# Substitutions in a minibinder against holo-ACP synthase

The target is the malonate decarboxylase-specific holo-ACP synthase from Mycolicibacterium.

Target sequence: MSTTYVPLTLGELVAHLRELGDAPVRGLSGNVHSHRAFYDRSATEPTDDVRNGAWLAEAYSAEIDTPLPGYGGGQYRVSADKVVYYARYGHDGPVIIGFERAADGVHELVLLDDRYRL

Starting binder: HLRAALELTVKLIRLIIGGVEEVSEVPKEDFEKISDAITEVEEAAEDDPEIAAEVEKIADEFFDAMQEAGGLPEEQKQKLLDAADKYEAIANQ

In silico complex, binder last:
């Protein structure tokens, strides 16, 4: 039996982070950049840092509507309604589908490489 | 595996980028093919640190050039076609 996973939009990511409040989250930088210059997506820079959910929610909220460059020299704006990728600048990467709380109480990302969907 | 991924990437860049007057003319679907091919190169190279570093640098240059304003389209195209030449050089090693 297969389960269909739904990638989080940036807005959904912010909402989940707000619900987490002071809880620690590993792997999120709070920064958004273009995802290989595509106009219909953005990415957040991967990190090993641990930061609380409320701080991350504010950092990502501040990125909404900021301009990013797209291919051909155009610009677009970070959208809360678009999927956010988990990828280094200039690189591809998975999408975020959720969080899991580890035994140490730190929330970890659940990632999905959307090129390998069944 | 690595050679095949490099050869596909070279072919796609030359066909798609070489086939337009300006980079802004590239359809999203064609740009996705190039991006996916570059990702396959990076995955195929991940176990060889020297090759991995080379293909990472080429990809950085390629996507930076794709984002340049289109004031001098032939220079922008040439930077993108130069990336194909660099991938081809690796394929021929």
């Amino acid at each position: 039996m297969s389960t269909t996973y739904v990638p989080l939009t940036l807005g959904e990511l912010v909402a989940h982070l707000r619900e987490l409040g002071d809880a620690p989250v590993r792997g999120l930088s709070g920064n958004v950049h273009s995802h290989r210059a595509f106009y219909d997506r953005s990415a957040t820079e991967p990190t090993d840092d641990v930061r609380n959910g409320a701080w991350l929610a504010e950092a990502y909220s501040a990125e909404i509507d900021t301009p990013l460059p797209g291919y051909g020299g155009g610009q677009y704006r970070v959208s809360a309604d678009k999927v956010v990728y988990y990828a280094r600048y200039g690189h591809d990467g998975p999408v975020i589908i959720g969080f899991e709380r580890a035994a140490d109480g730190v929330h970890e990302l659940v990632l999905l490489d959307d090129r390998y969907r069944l | 595996h690595l050679r095949a991924a490099l050869e596909l990437t070279v072919k796609l860049i030359r066909l798609i980028i070489g086939g337009v007057e300006e980079v802004s003319e590239v359809p999203k679907e064609d740009f996705e093919k190039i991006s996916d091919a570059i990702t396959e190169v990076e995955e195929a190279a991940e176990d060889d640190p020297e090759i991995a570093a080379e293909v990472e640098k080429i990809a950085d240059e390629f996507f930076d050039a794709m984002q340049e304003a289109g004031g001098l389209p032939e220079e922008q195209k040439q930077k993108l076609l130069d990336a194909a030449d660099k991938y081809e050089a690796i394929a021929n090693q």

All structures and binding changes here are computed, and none is measured in the lab.

## 1. Positions 35 and 66

What happens when the binder takes S to F at position 35 and M to F at position 66? The mutant ranks far lower than the reference, the best design so far and here the starting binder. In the reference, S35 on helix 2 hydrogen-bonds to target R36, and M66 on helix 3 lies against target Y71. The mutant cannot be placed reliably. Either ring may crowd its site, and F35 also lacks serine's hydroxyl.

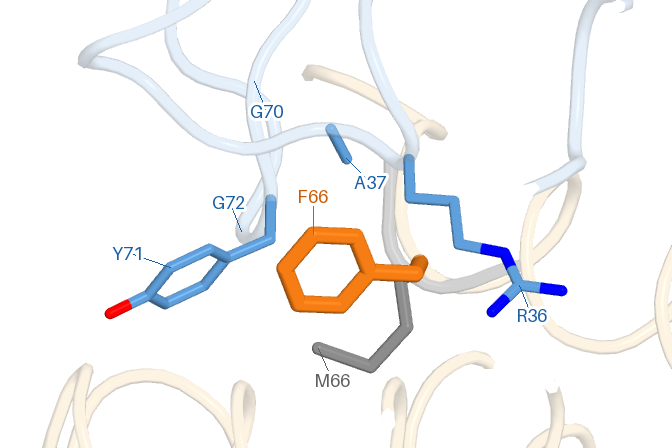
M to F at position 66, overlaid on the reference pose near target A37, Y71 and G72, with the old side chain gray, the new one orange and target residues blue. These views use one predicted model apiece and draw its polar contacts as dashes; the text goes by what most predictions agree on, which may be fewer bonds.

## 2. Position 39

How does T to R at position 39 fare? It is predicted to bind far worse, with no dependable pose. Binder T39, on helix 2, hydrogen-bonds to both R36 and D92 of the target. Arginine could in principle pair with D92, but it is probably too long here and brings positive charge beside R36.

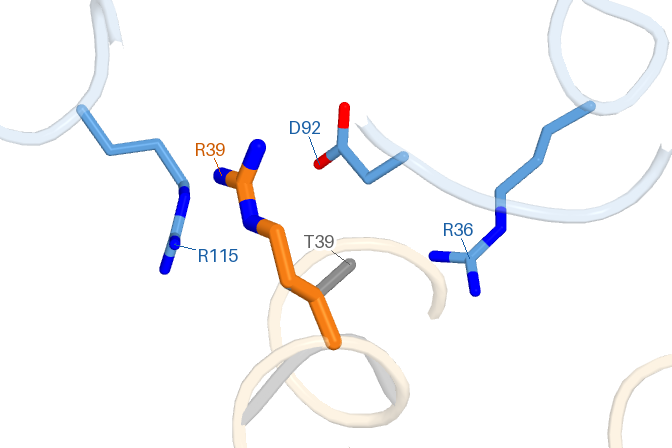
T to R at position 39, overlaid on the reference pose beside target R36, D92 and R115.

## 3. Positions 28 and 42

What follows from K to F at position 28 with E to Y at position 42? The modelled interaction gets much weaker. On helix 2, K28 forms a salt bridge with target D40, and E42 forms one with target R36. Neutral rings can keep neither, a plausible reason why no clear pose emerges, though the two effects cannot be separated.

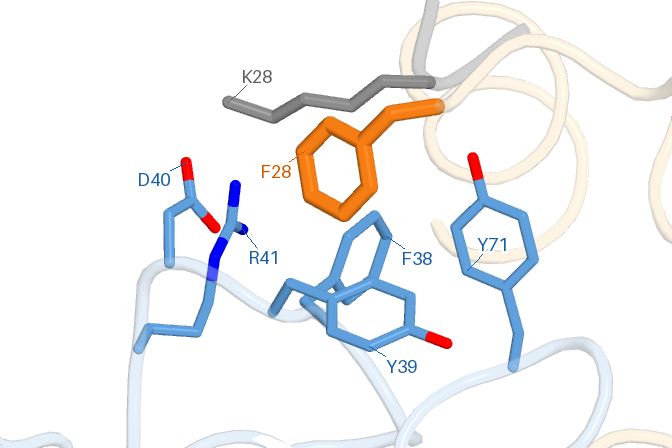
K to F at position 28, overlaid on the reference pose near target F38, D40, R41 and Y71.

## 4. Positions 38 and 64

How does the binder respond to I to D at position 38 and D to K at position 64? The pair is expected to reduce affinity sharply, and the complex becomes uncertain. Binder I38 only grazes target R36, so an aspartate there may mainly disturb the binder's own packing. On helix 3, D64 hydrogen-bonds to target Y89, and lysine cannot serve as an acceptor in its place.

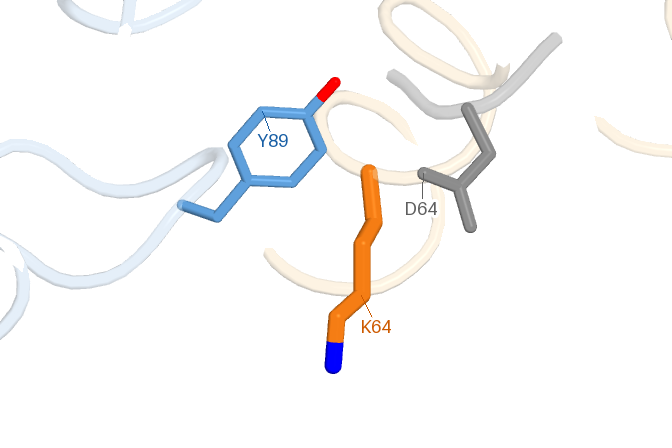
D to K at position 64, with target Y89.

## 5. Positions 63 and 67

What is the effect of F to Y at position 63 and Q to H at position 67? Together they are predicted to be very harmful, leaving no convincing pose. On helix 3, F63 rests against target R36, while Q67 hydrogen-bonds to target S34 and Y89. The added hydroxyl may not fit, or the rigid histidine ring may miss glutamine's partners.

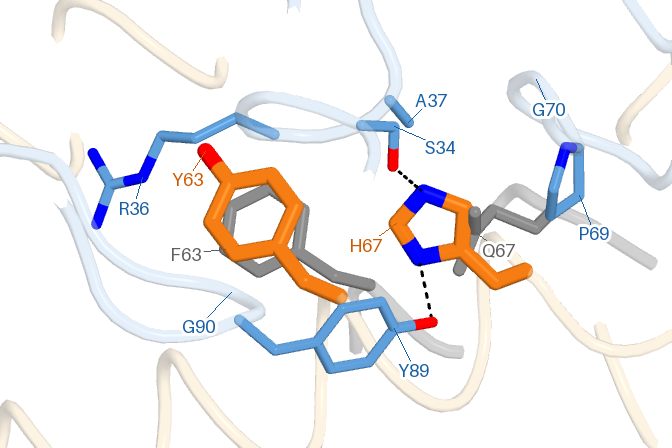
F to Y at position 63 and Q to H at position 67, among target S34, R36, A37, P69 and Y89.

## 6. Position 35

What does S to D at position 35 do? This mutant ranks far lower and has no reliable placement. Binder S35 hydrogen-bonds to target R36 and sits against target F38. An acid might seem a good partner for arginine, but this result and the earlier phenylalanine mutant suggest a tight site suited to a small, neutral hydroxyl.

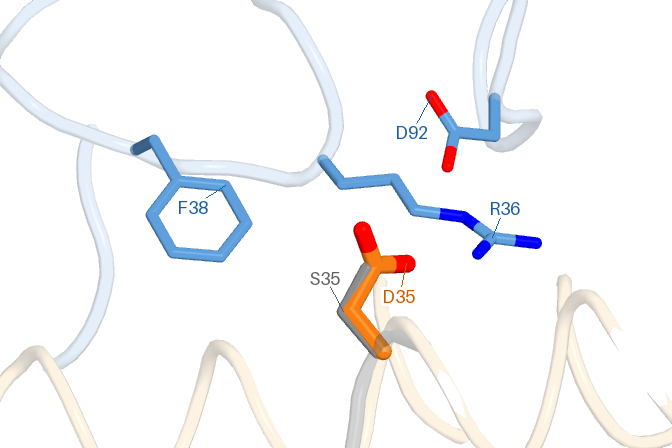
S to D at position 35, overlaid on the reference pose near target R36, F38 and D92.

## 7. Positions 28 and 39

Where do K to R at position 28 and T to D at position 39 leave the binder? It is predicted to bind much worse, with its position unresolved. Arginine keeps the charge that K28 offers target D40, although its shape differs. Aspartate at 39 would face target D92, making repulsion a likely but unisolated cause.

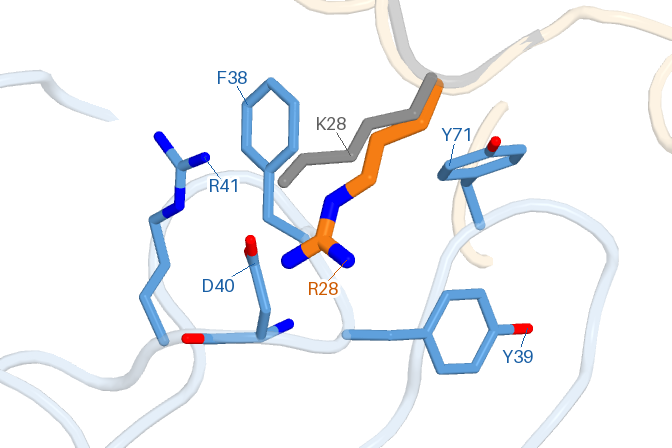
K to R at position 28, overlaid on the reference pose near target F38, D40, R41 and Y71.

## 8. Positions 59 and 69

What comes of A to L at position 59 and A to Q at position 69? The mutant ranks far higher and becomes the reference. Both alanines hardly reach the target. Now L59, on helix 3, packs against target H91, and binder Q69, in a loop, lies on target P69 and G73 and hydrogen-bonds to the backbone of G74. Binder V23 also meets target G72. The longer side chains appear to fill unused space, though neither can be credited alone.

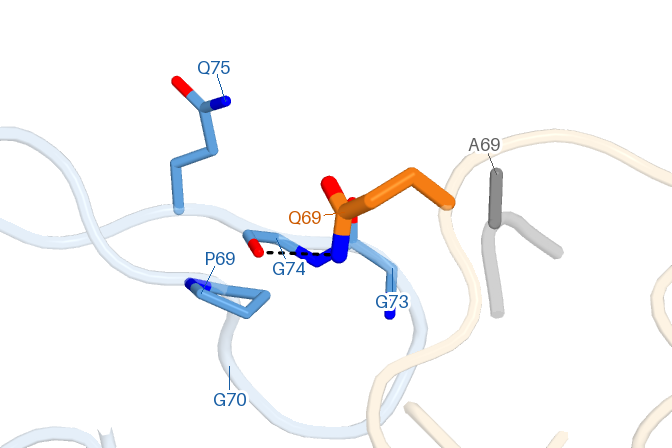
A to Q at position 69, beside target P69, G73 and G74.

## 9. Position 42

What happens with E to T at position 42? It is expected to reduce affinity greatly, and no trustworthy pose remains. Binder E42 pairs with target R36 and hydrogen-bonds to target H91. Threonine is uncharged, probably too short to reach them, and less favorable in a helix.

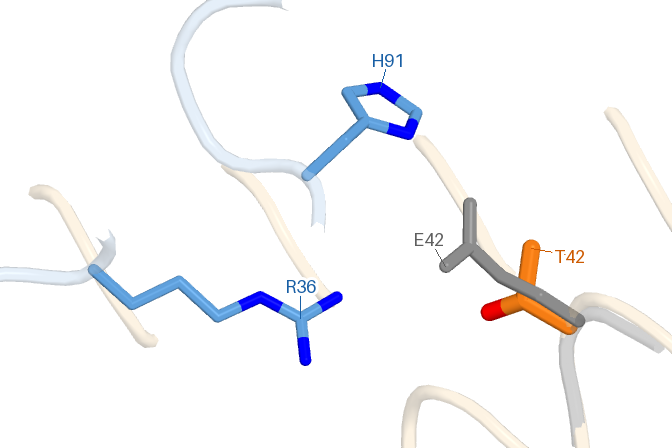
E to T at position 42, overlaid on the reference pose with target R36 and H91.

## 10. Positions 31 and 63

How do F to A at position 31 and F to G at position 63 fare? The modelled interaction becomes far weaker and its geometry uncertain. Binder F31, on helix 2, contacts target F38 and Y71, and F63 leans on target R36. Removing both rings strips away nonpolar surface, and glycine may also loosen helix 3.

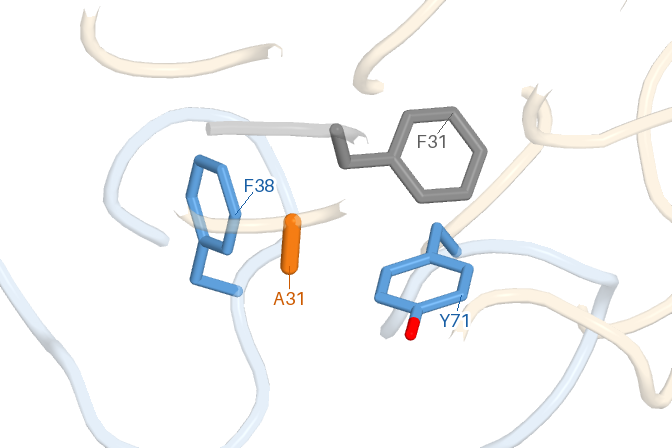
F to A at position 31, overlaid on the reference pose with target F38 and Y71.

## 11. Positions 43 and 63

What results from E to Q at position 43 and F to I at position 63? The combination is predicted to be very harmful, with no settled pose. Glutamine cannot keep the salt bridge from E43, on helix 2, to target R115. Branched isoleucine may also cover target R36 less well than a flat ring does. Either could account for the drop.

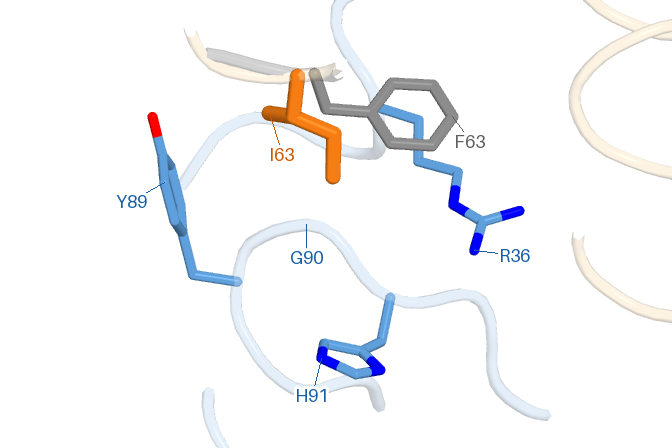
F to I at position 63, overlaid on the reference pose near target R36, Y89 and H91.

## 12. Positions 31 and 67

What about F to Y at position 31 with Q to N at position 67? The pair is predicted to be harmless but no better, so the reference stays. Binder Y31 keeps the contacts with target F38 and Y71 and adds a hydrogen bond to the backbone of R36. The shorter N67 still bonds to target S34 and Y89 but packs against Y89 instead of A37 and P69. Binder M66 loses its backbone bond to target G72. Gains and losses may cancel.

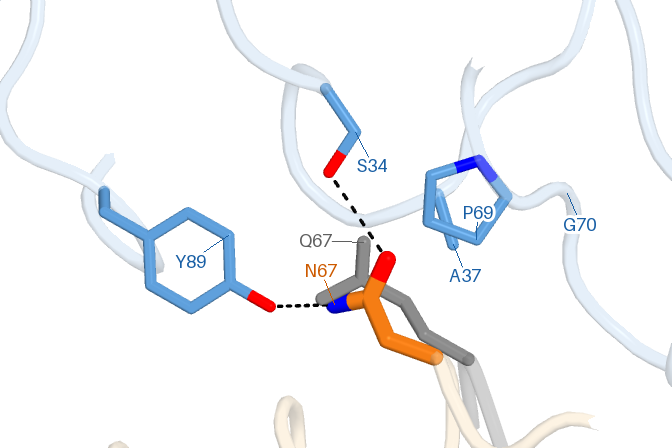
Q to N at position 67, with target S34, A37, P69 and Y89.

## 13. Positions 24 and 56

What do S to T at position 24 and E to T at position 56 bring? The mutant ranks far lower, and its placement is unclear. In a loop, S24 touches target G72, where an extra methyl may be awkward. On helix 3, E56 forms a salt bridge with target R88 and lies against H91. Losing that charge and reach seems the likelier cause.

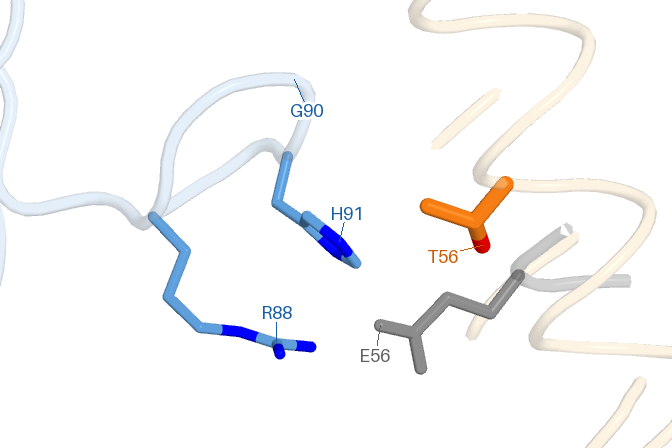
E to T at position 56, overlaid on the reference pose near target R88, G90 and H91.

## 14. Position 67

How does Q to E at position 67 compare? It is expected to enhance affinity, and this mutant becomes the reference. Binder E67 keeps the hydrogen bonds to target S34 and Y89, adds one to the backbone of A37, and packs against Y89 as well as A37 and P69. Binder D64 also regains a bond to Y89. A carboxylate with glutamine's reach seems well matched to this cluster of donors.

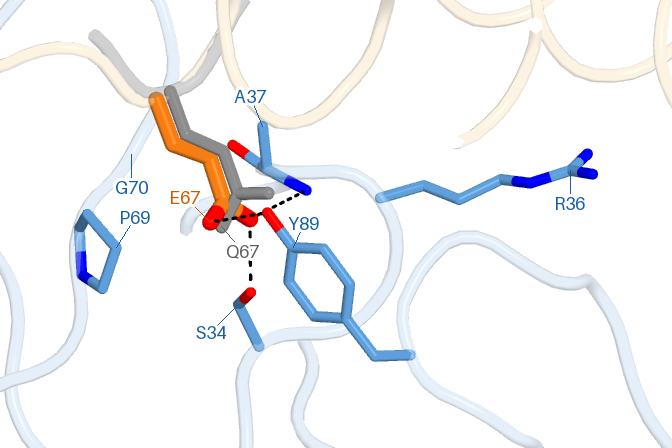
Q to E at position 67, among target S34, A37, P69 and Y89.

## 15. Positions 32 and 69

What follows from E to R at position 32 and Q to W at position 69? The binder is predicted to bind far worse. On helix 2, R32 still touches target F38 but lacks the salt bridge that E32 makes with target R41. Binder W69 stays against target G73 without glutamine's bond to the G74 backbone. Packing alone apparently does not make up for these polar partnerships.

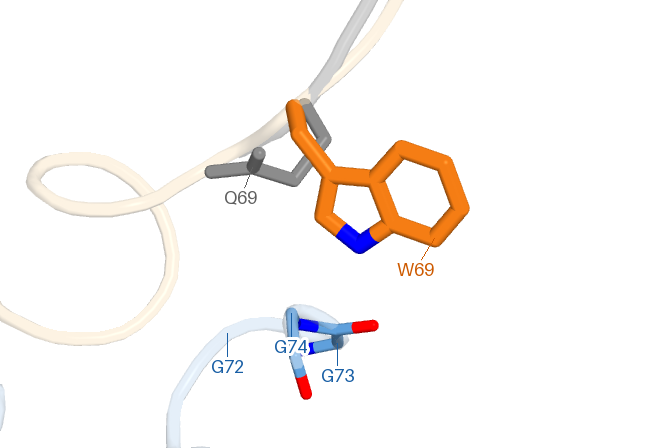
Q to W at position 69 near target G72, G73 and G74, with the old binder overlaid on the new pose.

## 16. Positions 31 and 72

What is the effect of F to M at position 31 and L to S at position 72? The modelled interaction gets stronger, and both substitutions enter the reference. Binder M31 contacts target F38 and Y71 as phenylalanine does, and loop position 72 has no lasting target contact either way. Elsewhere, binder E42 loses its salt bridge to target R36, and binder M66 its backbone bond to target G72. Flexible methionine may fit better, but the contacts do not explain the gain.

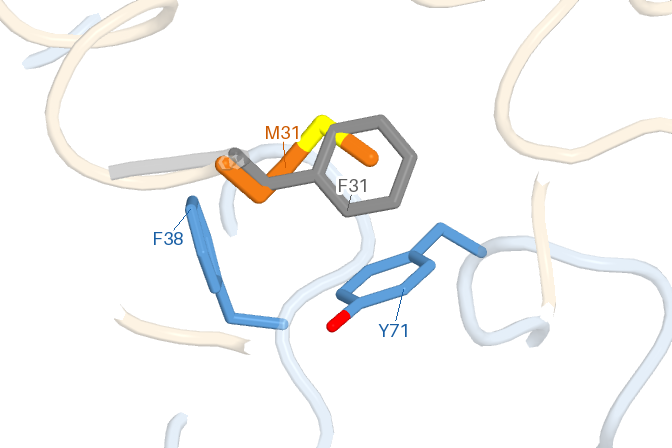
F to M at position 31, with target F38 and Y71.

## 17. Positions 31 and 66

How do M to F at position 31 and M to F at position 66 fare? The mutant ranks far lower, with no credible pose. Binder M31 lies against target F38 and Y71, and M66 against target A37 and Y71. Earlier references accommodate F31, whereas both mutants with F66 drop steeply. This points to crowding at 66, although that substitution is never tested alone.

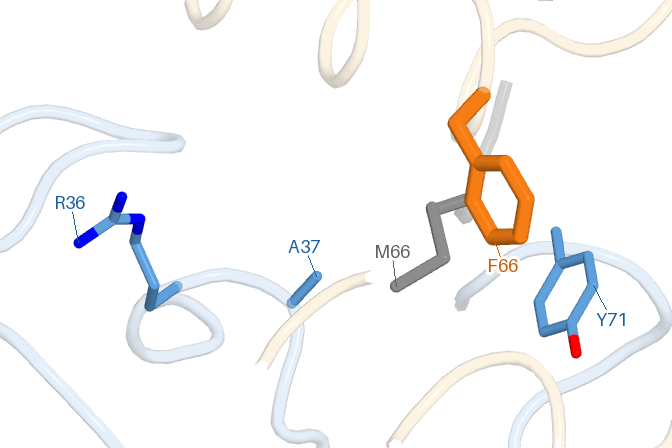
M to F at position 66, beside target R36, A37 and Y71.

## 18. Positions 33 and 47

What happens with K to E at position 33 and D to E at position 47? They are expected to reduce affinity greatly. Neither site, on helix 2 and in a loop respectively, holds a steady target contact before or after. Binder V23 loses its packing on target G72, and T39 its packing on target D92. The effect may be indirect, and the contacts leave its size unexplained.

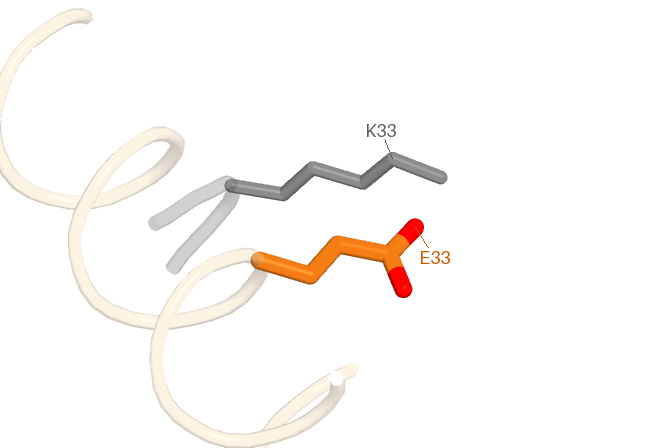
K to E at position 33, with no target residue near enough to show.

## 19. Position 54

What does E to K at position 54 do? The modelled interaction is essentially unchanged, and the reference stays. This helix 3 position makes no lasting target contact with either side chain, which probably lets it tolerate the charge reversal.

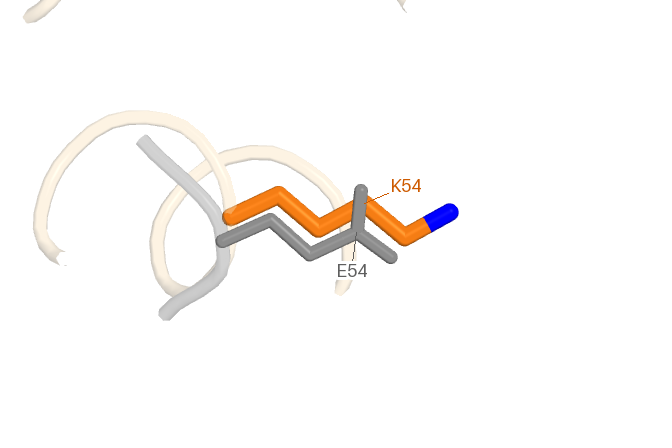
E to K at position 54, with no target residue close enough to draw.

## What the predictions favor

The best design is mutant 16, which ranks far higher than the start and has a confidently predicted interface. It carries F to M at position 31, A to L at position 59, Q to E at position 67, A to Q at position 69 and L to S at position 72.

Final binder: HLRAALELTVKLIRLIIGGVEEVSEVPKEDMEKISDAITEVEEAAEDDPEIAAEVEKILDEFFDAMEEQGGSPEEQKQKLLDAADKYEAIANQ

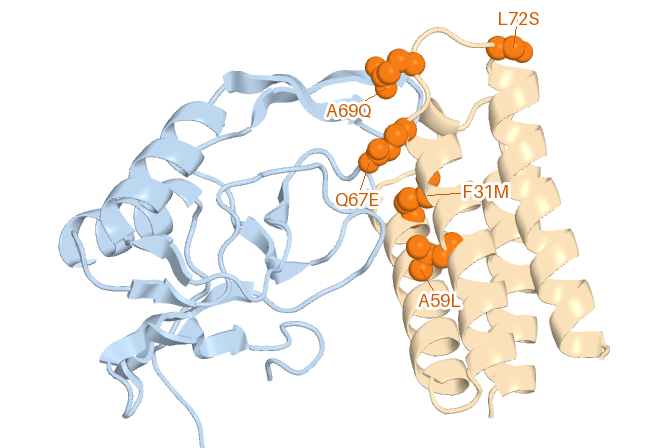
The final complex, with the target pale blue, the binder pale orange and the side chains that differ from the start as orange spheres.

On helix 2, the predictions favor small hydroxyl side chains at 35 and 39, facing target R36 and D92, and methionine or an aromatic ring at 31, against target F38 and Y71. On helix 3 and the following loop, they favor L59 against target H91, F63 against R36, M66 against Y71, E67 bonding to S34 and Y89, and Q69 reaching the G74 backbone.

Charges are best kept complementary, with binder K28 facing target D40 and binder E32, E43 and E56 facing target R41, R115 and R88, although this evidence comes from paired substitutions. Binder E42 is also worth keeping, since threonine there is predicted to be very harmful, even though its salt bridge is absent from the final model.

The predictions argue against bulk or charge at 35 and 39, a ring at 66, smaller side chains at 63, and assuming that a position is free to change because it does not touch the target.